Design review: a minibinder against a Stackebrandtia DUF305 protein

A tyrosine stands out from one helix of the target, a DUF305 domain-containing protein from Stackebrandtia, beside a surface rich in small and aliphatic side chains. The starting design, a 64-residue minibinder with three helices, laid its N-terminal loop against this ring. All structures and binding effects described here were computed, and none was measured.

Target sequence: MPHSQLSGHTRRAVLWGAGIATLSGCGLVRTDSTPIIDNTGALLPVLRTAADQMAGLQAAIDAGAGHEATLEMLRDDHAAHAEALAKLVGTDPPAGDAVVGDPVVGTLIEQEQAGYDQALEACVAALPEYVVLLGEIAACRASHVDVLGEL

Starting binder sequence: MRFRLGFDEEIEELAKELAREYEEENPEGDFDDAAFFEELEADLDAETAVKAFVSFRVYLWLRR

In silico complex, binder last:
Amino acid sequence: MPHSQLSGHTRRAVLWGAGIATLSGCGLVRTDSTPIIDNTGALLPVLRTAADQMAGLQAAIDAGAGHEATLEMLRDDHAAHAEALAKLVGTDPPAGDAVVGDPVVGTLIEQEQAGYDQALEACVAALPEYVVLLGEIAACRASHVDVLGEL
Amino acid sequence: MRFRLGFDEEIEELAKELAREYEEENPEGDFDDAAFFEELEADLDAETAVKAFVSFRVYLWLRR
Repeated sequence: MPHSQLSGHTRRAVLWGAGIATLSGCGLVRTDSTPIIDNTGALLPVLRTAADQMAGLQAAIDAGAGHEATLEMLRDDHAAHAEALAKLVGTDPPAGDAVVGDPVVGTLIEQEQAGYDQALEACVAALPEYVVLLGEIAACRASHVDVLGEL
Repeated sequence: MRFRLGFDEEIEELAKELAREYEEENPEGDFDDAAFFEELEADLDAETAVKAFVSFRVYLWLRR
């Protein structure tokens, strides 16, 4: 019952304390580690992948793979990420290279899984100012794997 | 969720509950990710904070 109602406090901190204390309580510190990623270096591969995934979903839609409304939603997520990343880097979003495979949906799943791994790795290594965007991208790509697996 | 994030199940379960609670407080979906991550980072090491944040965002996304 660690989820009882709490008020007057930062609810997330209390819930984490109730559930997380045995997981990481002693290890909680600000790291003194030197940041391992410079400015926009790690953002460029993630941006390229977003453009590629957007193009791949568009190609699947154009090929009549079915589930068009779902695929359009997934494509639009990548487009938004490409736009956000491009703004941080200071460039226009690149044209993506679609990888068209057979089966189409299975190829998309593989691409989203690889994209998740890439974005998570970048997120763990990122400076704090980029962590939120990269974490959102990683989560979105993971969610896309789940959605595509249900088609 | 079929896709496994590869994190500790207790981190994933707590992130899911936090996502549900946050959506109840912000029904319009106006979630401040930066503020949330800063709270996690204050209480957790950087890698664990990232895992919790990613788990949280997955569960928010799947509920839309």

In the starting model, binder F3 and L5 met that tyrosine, target Y116, and binder F7 lay against target L120. The binder's third helix ran from target C123 and V124 across G135 and A139 to S143, while its first two helices reached target W16. Each variant introduced binder mutations into the parent sequence, meaning the best design up to that point, and was compared with it.

Variant 1. L5I/E21R/E47N probably left the binder holding the target less tightly, as judged by modeling. Binder L5 had rested against target Y116 and hydrogen-bonded to it through the backbone, whereas both glutamates were peripheral. The variant could not be placed reliably, so no single mutation could be blamed.

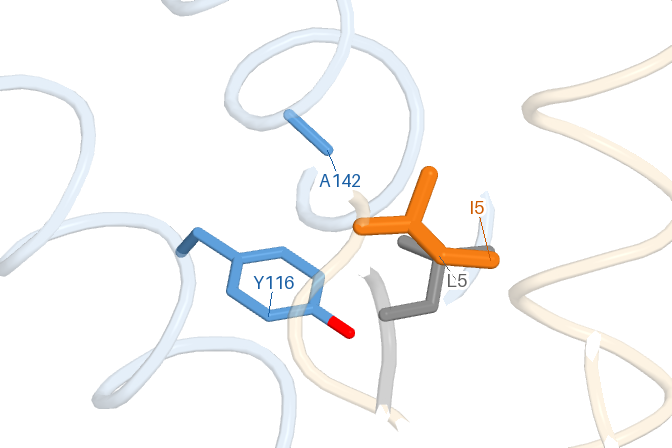
L5I near target Y116 and A142, with the old side chain gray, the new one orange and target residues blue. Only one of the repeated predictions is pictured each time, with dashes for its possible hydrogen bonds; the discussion ignores those that don't recur across predictions.

Variant 2. For Y22R, the predicted verdict was destabilizing for binding. Binder Y22 had no lasting contact with the target, yet the variant's position became uncertain. The contacts offered no explanation, although trading a ring for a charge may have disturbed the binder's own packing.

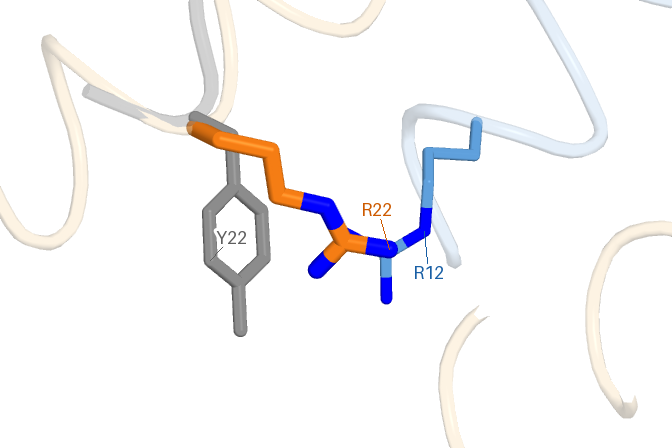
Y22R, overlaid on the earlier pose, near target R12.

Variant 3. Modeling suggested that, upon L44P, the binder lost affinity. Binder L44, in the loop before the third helix, had leaned on target I20, and no dependable arrangement emerged with proline. Its shorter reach or constrained backbone may have suited this loop poorly.

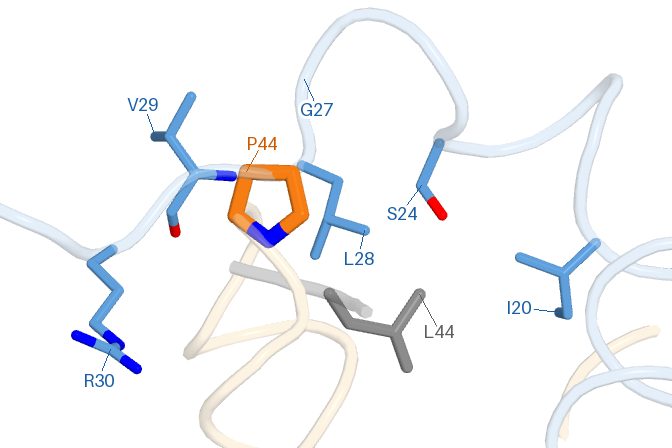
L44P, overlaid on the earlier pose, near target I20, S24 and L28.

Variant 4. L5I/F36Q was expected to loosen binding, and the binder's placement was again unresolved. The leucine against target Y116 became beta-branched, while a binder ring that only grazed target W16 became polar. Sharing L5I with variant 1 made that mutation a suspect without isolating it.

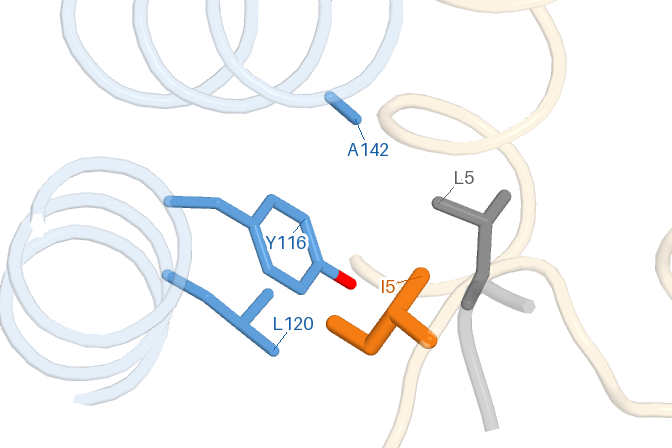
L5I, overlaid on the earlier pose, near target Y116, L120 and A142.

Variant 5. E10A/D45S was computed to be destabilizing for binding. Binder E10 had lain against target L23, and binder D45 had brushed target G27, L28 and V29. Both mutations shortened a side chain and removed a charge, but without a trustworthy complex the cause stayed unclear.

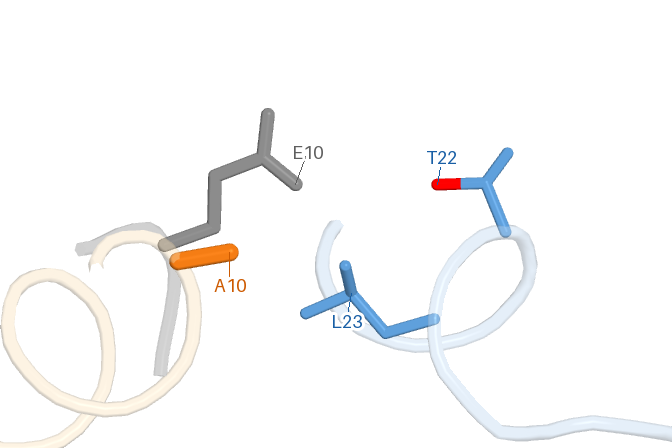
E10A, overlaid on the earlier pose, near target T22 and L23.

Variant 6. With E10I/D33E, modeled affinity fell and no clear docking arrangement remained. Binder D33 had touched target V132 close to the like-charged E136, and glutamate may have extended that repulsion. The change at binder E10, beside target L23, could equally have been responsible.

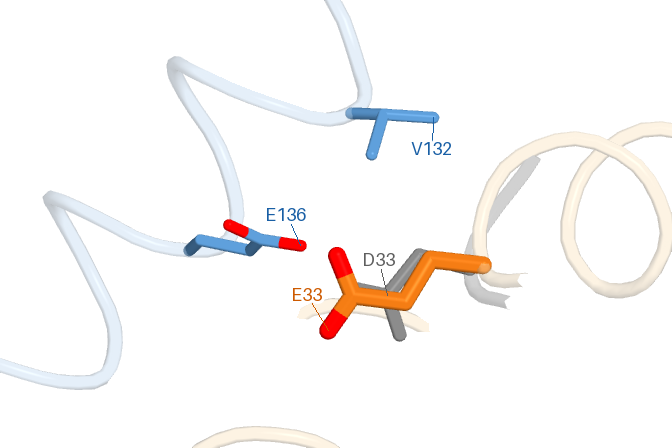
D33E, overlaid on the earlier pose, near target V132 and E136.

Variant 7. F3I/F36Y left predicted binding about as tight as before. Binder I3 kept target A142 and V145 but lost Y116, and binder Y36 made no persistent contact. As the binder moved, its E47 reached target V124, while its L18 and L40 left target W16 and its R64 lost the salt bridge to target D77. The starting design remained the parent sequence.

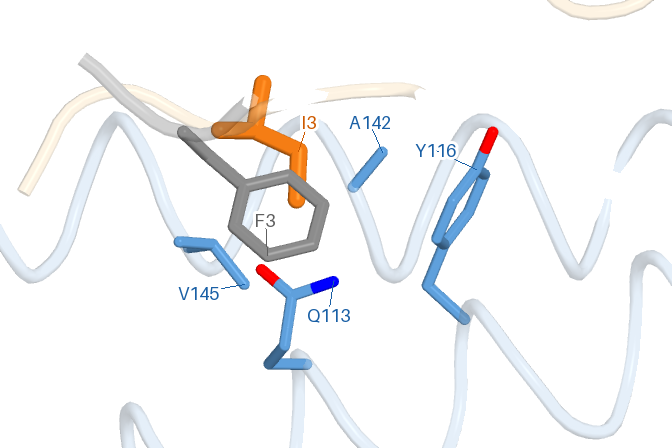
F3I near target Q113, Y116, A142 and V145.

Variant 8. The computed effect of F53H was destabilizing, and the binder could no longer be positioned with confidence. Binder F53 had covered target V132 and G135. Glycine leaves room for a broad nonpolar ring, and the smaller, more polar histidine presumably filled that space less well.

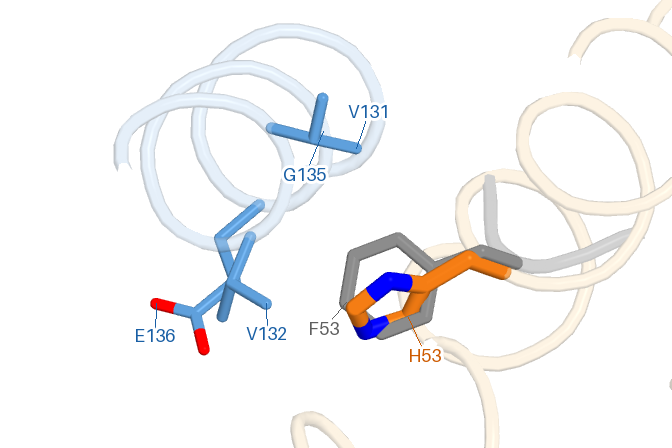
F53H, overlaid on the earlier pose, near target V131, V132, G135 and E136.

Variant 9. Modeling suggested that, upon W61Y, the binder gained affinity. Tryptophan had touched target D77 and C140, whereas tyrosine settled against A139, C140 and S143. The smaller ring apparently fitted this helix face better, even though contacts elsewhere with target I20, L23 and V124 lapsed. W61Y was carried forward.

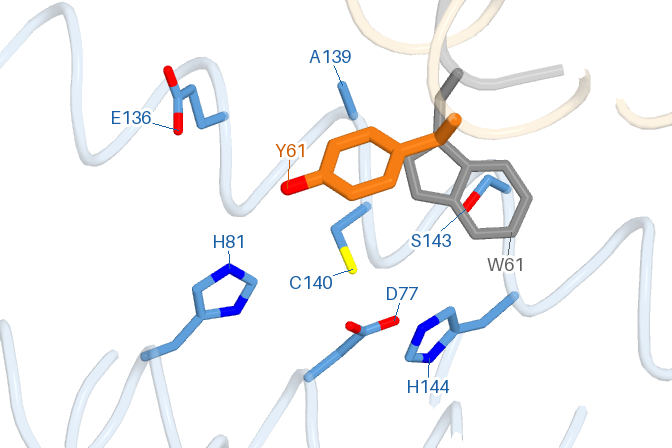
W61Y near target D77, A139, C140 and S143.

Variant 10. D30E/V58H was predicted to tighten binding. Binder V58 had reached only target A139, but histidine also covered A142 and S143 and hydrogen-bonded to D146. The binder shifted, bringing its V54 against target A138. Binder residue 30 stayed clear of the interface, making histidine the likelier contributor, though it was not tested alone. Both mutations were kept.

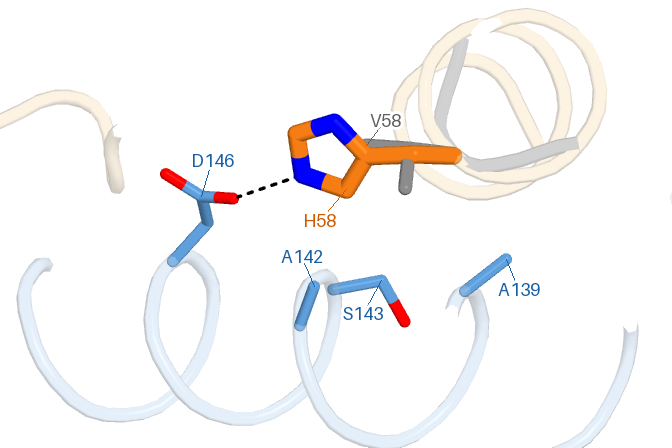
V58H, with the old binder overlaid on the new pose, near target A139, A142, S143 and D146.

Variant 11. For M1Q/F31P/A46R, the modeled verdict was stabilizing. Unlike the alanine it replaced, binder R46 reached the target, hydrogen-bonding to the A126 backbone and lying along V131. Binder Q1 only skimmed target E150, where methionine had rested, and binder residue 31 stayed uninvolved. The first helix also gained contacts with target W16, G19 and L23 as the binder moved, so credit could not be apportioned. All three mutations entered the parent sequence.

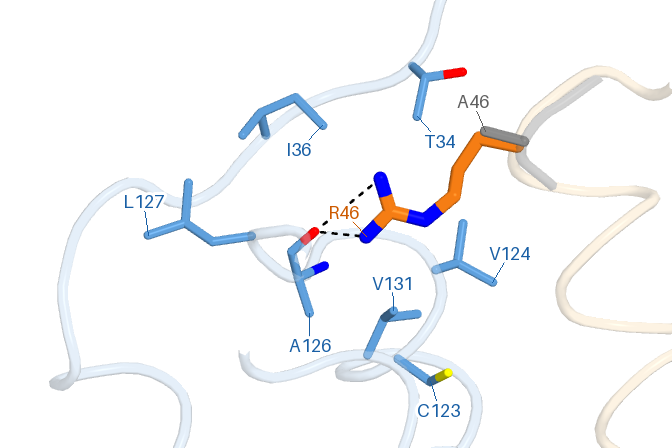
A46R, with the old binder overlaid on the new pose, near target V124, A126 and V131.

Variant 12. Upon L5N/F36I/L44I, predicted affinity dropped sharply. Binder N5 lost the backbone hydrogen bond and nearly all contact with target Y116. Binder I44 gave up target I20 and L23, binder I36 lost a marginal touch on target R12, and the first helix's recent gains disappeared. Losing nonpolar cover in separate places plausibly compounded the damage.

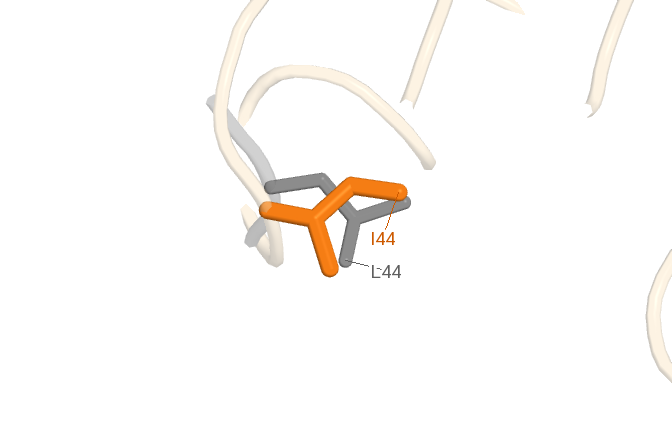
L44I, with the old binder overlaid on the new pose and no target residue close enough to draw.

Variant 13. Y22F/V50I was expected to make the binder hold more tightly. Binder F22 met target W16, where tyrosine had only grazed R12, and binder I50 added target V131 to C123 and V124. Both changes suited nonpolar partners, though neither was isolated. The binder repositioned, its Y61 gaining a hydrogen bond to target E136 while its first helix shed contacts with target L15, G19 and L23. This became the parent sequence.

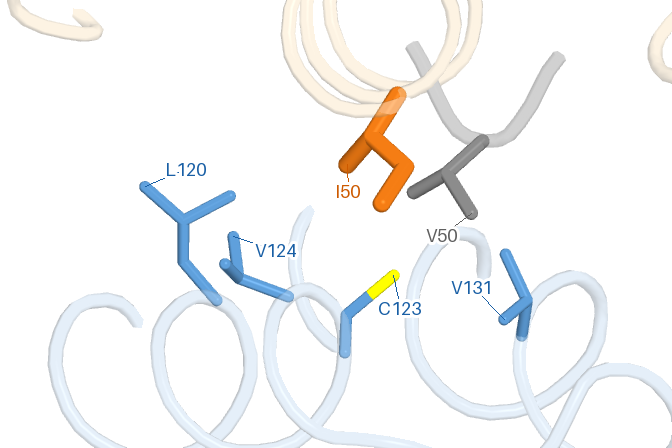
V50I near target L120, C123, V124 and V131.

Variant 14. A34D was computed to be neutral for binding and was not kept. The binder moved, but both side chains merely brushed target V132, which suggested room for a charge at this edge.

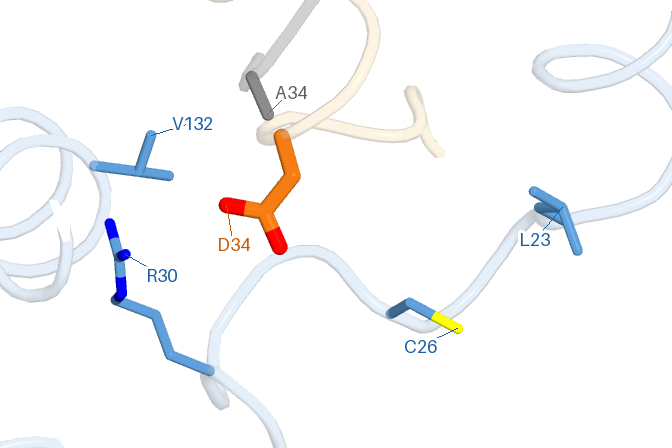
A34D near target L23, C26, R30 and V132.

Variant 15. Modeling suggested that L5V/L62V cost the binder a great deal of affinity. Binder V5 retained its side-chain contact and backbone hydrogen bond with target Y116, while binder V62 kept target S143 but lost D146, and the binder shifted. These modest changes did not explain so large a loss, although shorter side chains may have fitted less snugly.

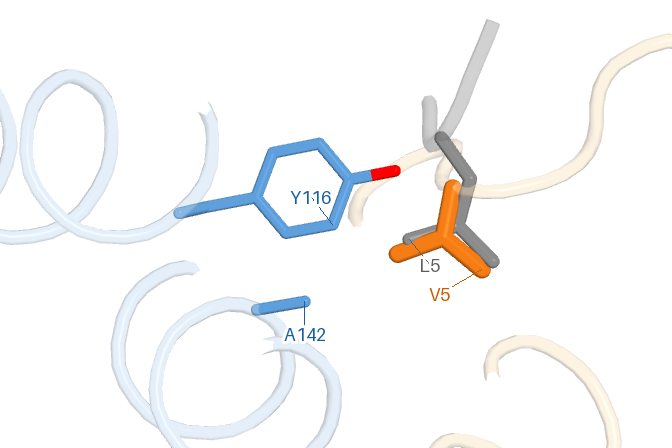
L5V, with the old binder overlaid on the new pose, near target Y116 and A142.

Variant 16. L14I/D43E left expected binding essentially unchanged. Both positions had been disengaged, but binder I14 now touched target L15 and I20, and binder E43 formed a salt bridge with target R12 and a hydrogen bond with W16. Further contacts appeared at target I20 and S24. Why these brought no benefit was unclear, and the parent sequence stood.

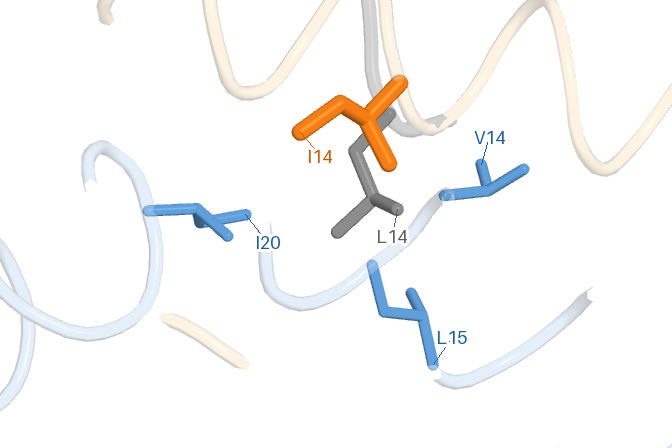
L14I, with the old binder overlaid on the new pose, near target V14, L15 and I20.

Variant 17. The prediction for E17S was neutral, and it was not adopted. Despite some movement of the binder, neither side chain engaged the target consistently, in keeping with a tolerant position outside the interface.

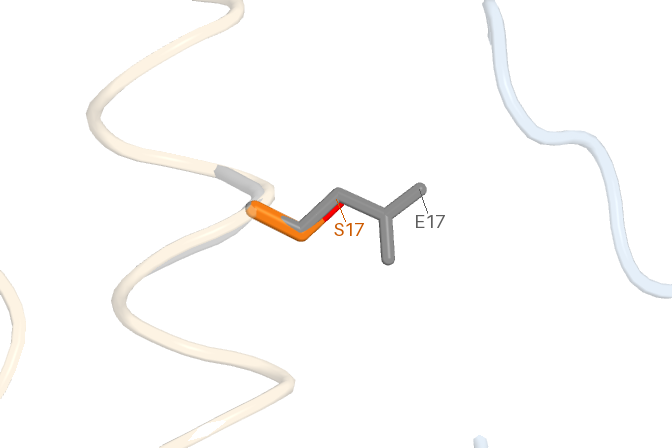
E17S, with the old binder overlaid on the new pose and no target residue close enough to draw.

Variant 18. With D33N/D43E, the binder retained its modeled affinity. Binder N33 replaced the like-charge encounter with target E136 by a hydrogen bond but left V132, possibly an even trade. Binder E43 made no lasting contact this time, casting doubt on its salt bridge in variant 16. Neither mutation was kept.

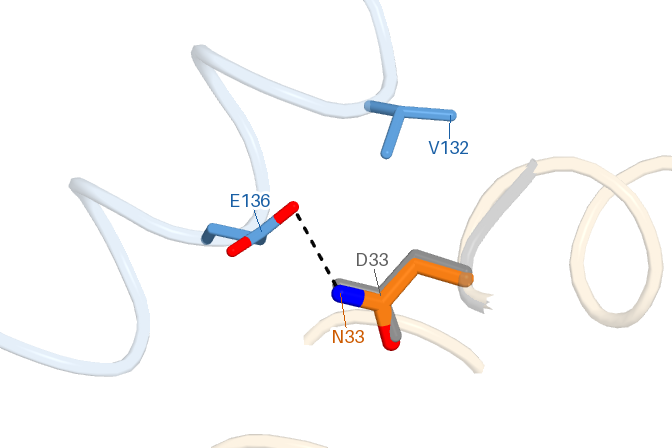
D33N near target V132 and E136.

Variant 19. F3Y/F37Q was predicted to weaken binding. Binder F3 had nestled among target Q113, Y116, A142 and V145, with a backbone hydrogen bond to D146. Tyrosine instead lay against D146 and hydrogen-bonded to E150, perhaps because its hydroxyl preferred polar surroundings. Binder Q37 kept target V131 but lost V132, and binder E47 reached target V124 as the binder shifted. Either lost patch could have contributed.

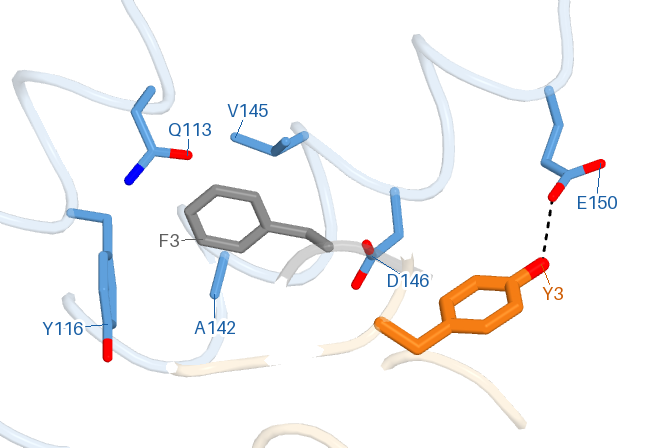
F3Y near target Y116, A142, V145, D146 and E150.

The best design overall was variant 13, carrying M1Q/Y22F/D30E/F31P/A46R/V50I/V58H/W61Y. Its interface was modeled with confidence, and its predicted binding was far better than that of the starting design.

Final binder sequence: QRFRLGFDEEIEELAKELAREFEEENPEGEPDDAAFFEELEADLDRETAIKAFVSFRHYLYLRR

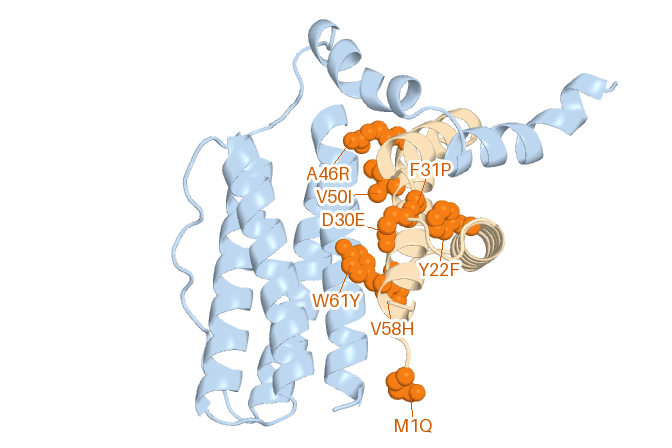
The final complex, with the target pale blue, the binder pale orange and side chains differing from the start as orange spheres.

The predictions favored nonpolar cover around target Y116 and L120, supplied by binder F3, L5 and F7. Isoleucine at position 3 was tolerated, whereas every variant that replaced L5 fared worse, though always alongside other mutations. The middle of the site favored binder F37, I50 and F53 over target C123, V124, V131, V132 and G135, with binder F22 against target W16.

Polar groups were favored where they found partners: binder R46 at the backbone of target V124 and A126, binder H58 at target D146, and binder Y61 at target E136. The last two also laid their rings over the small residues around target A139 and S143. The clearest single-mutation preferences were tyrosine over tryptophan at binder position 61 and phenylalanine over histidine at 53. The predictions argued against arginine at 22 and proline at 44, and less directly against shortening L5 or L62 or making F3 or F37 more polar. Extra polar contacts at the rim brought no predicted gain.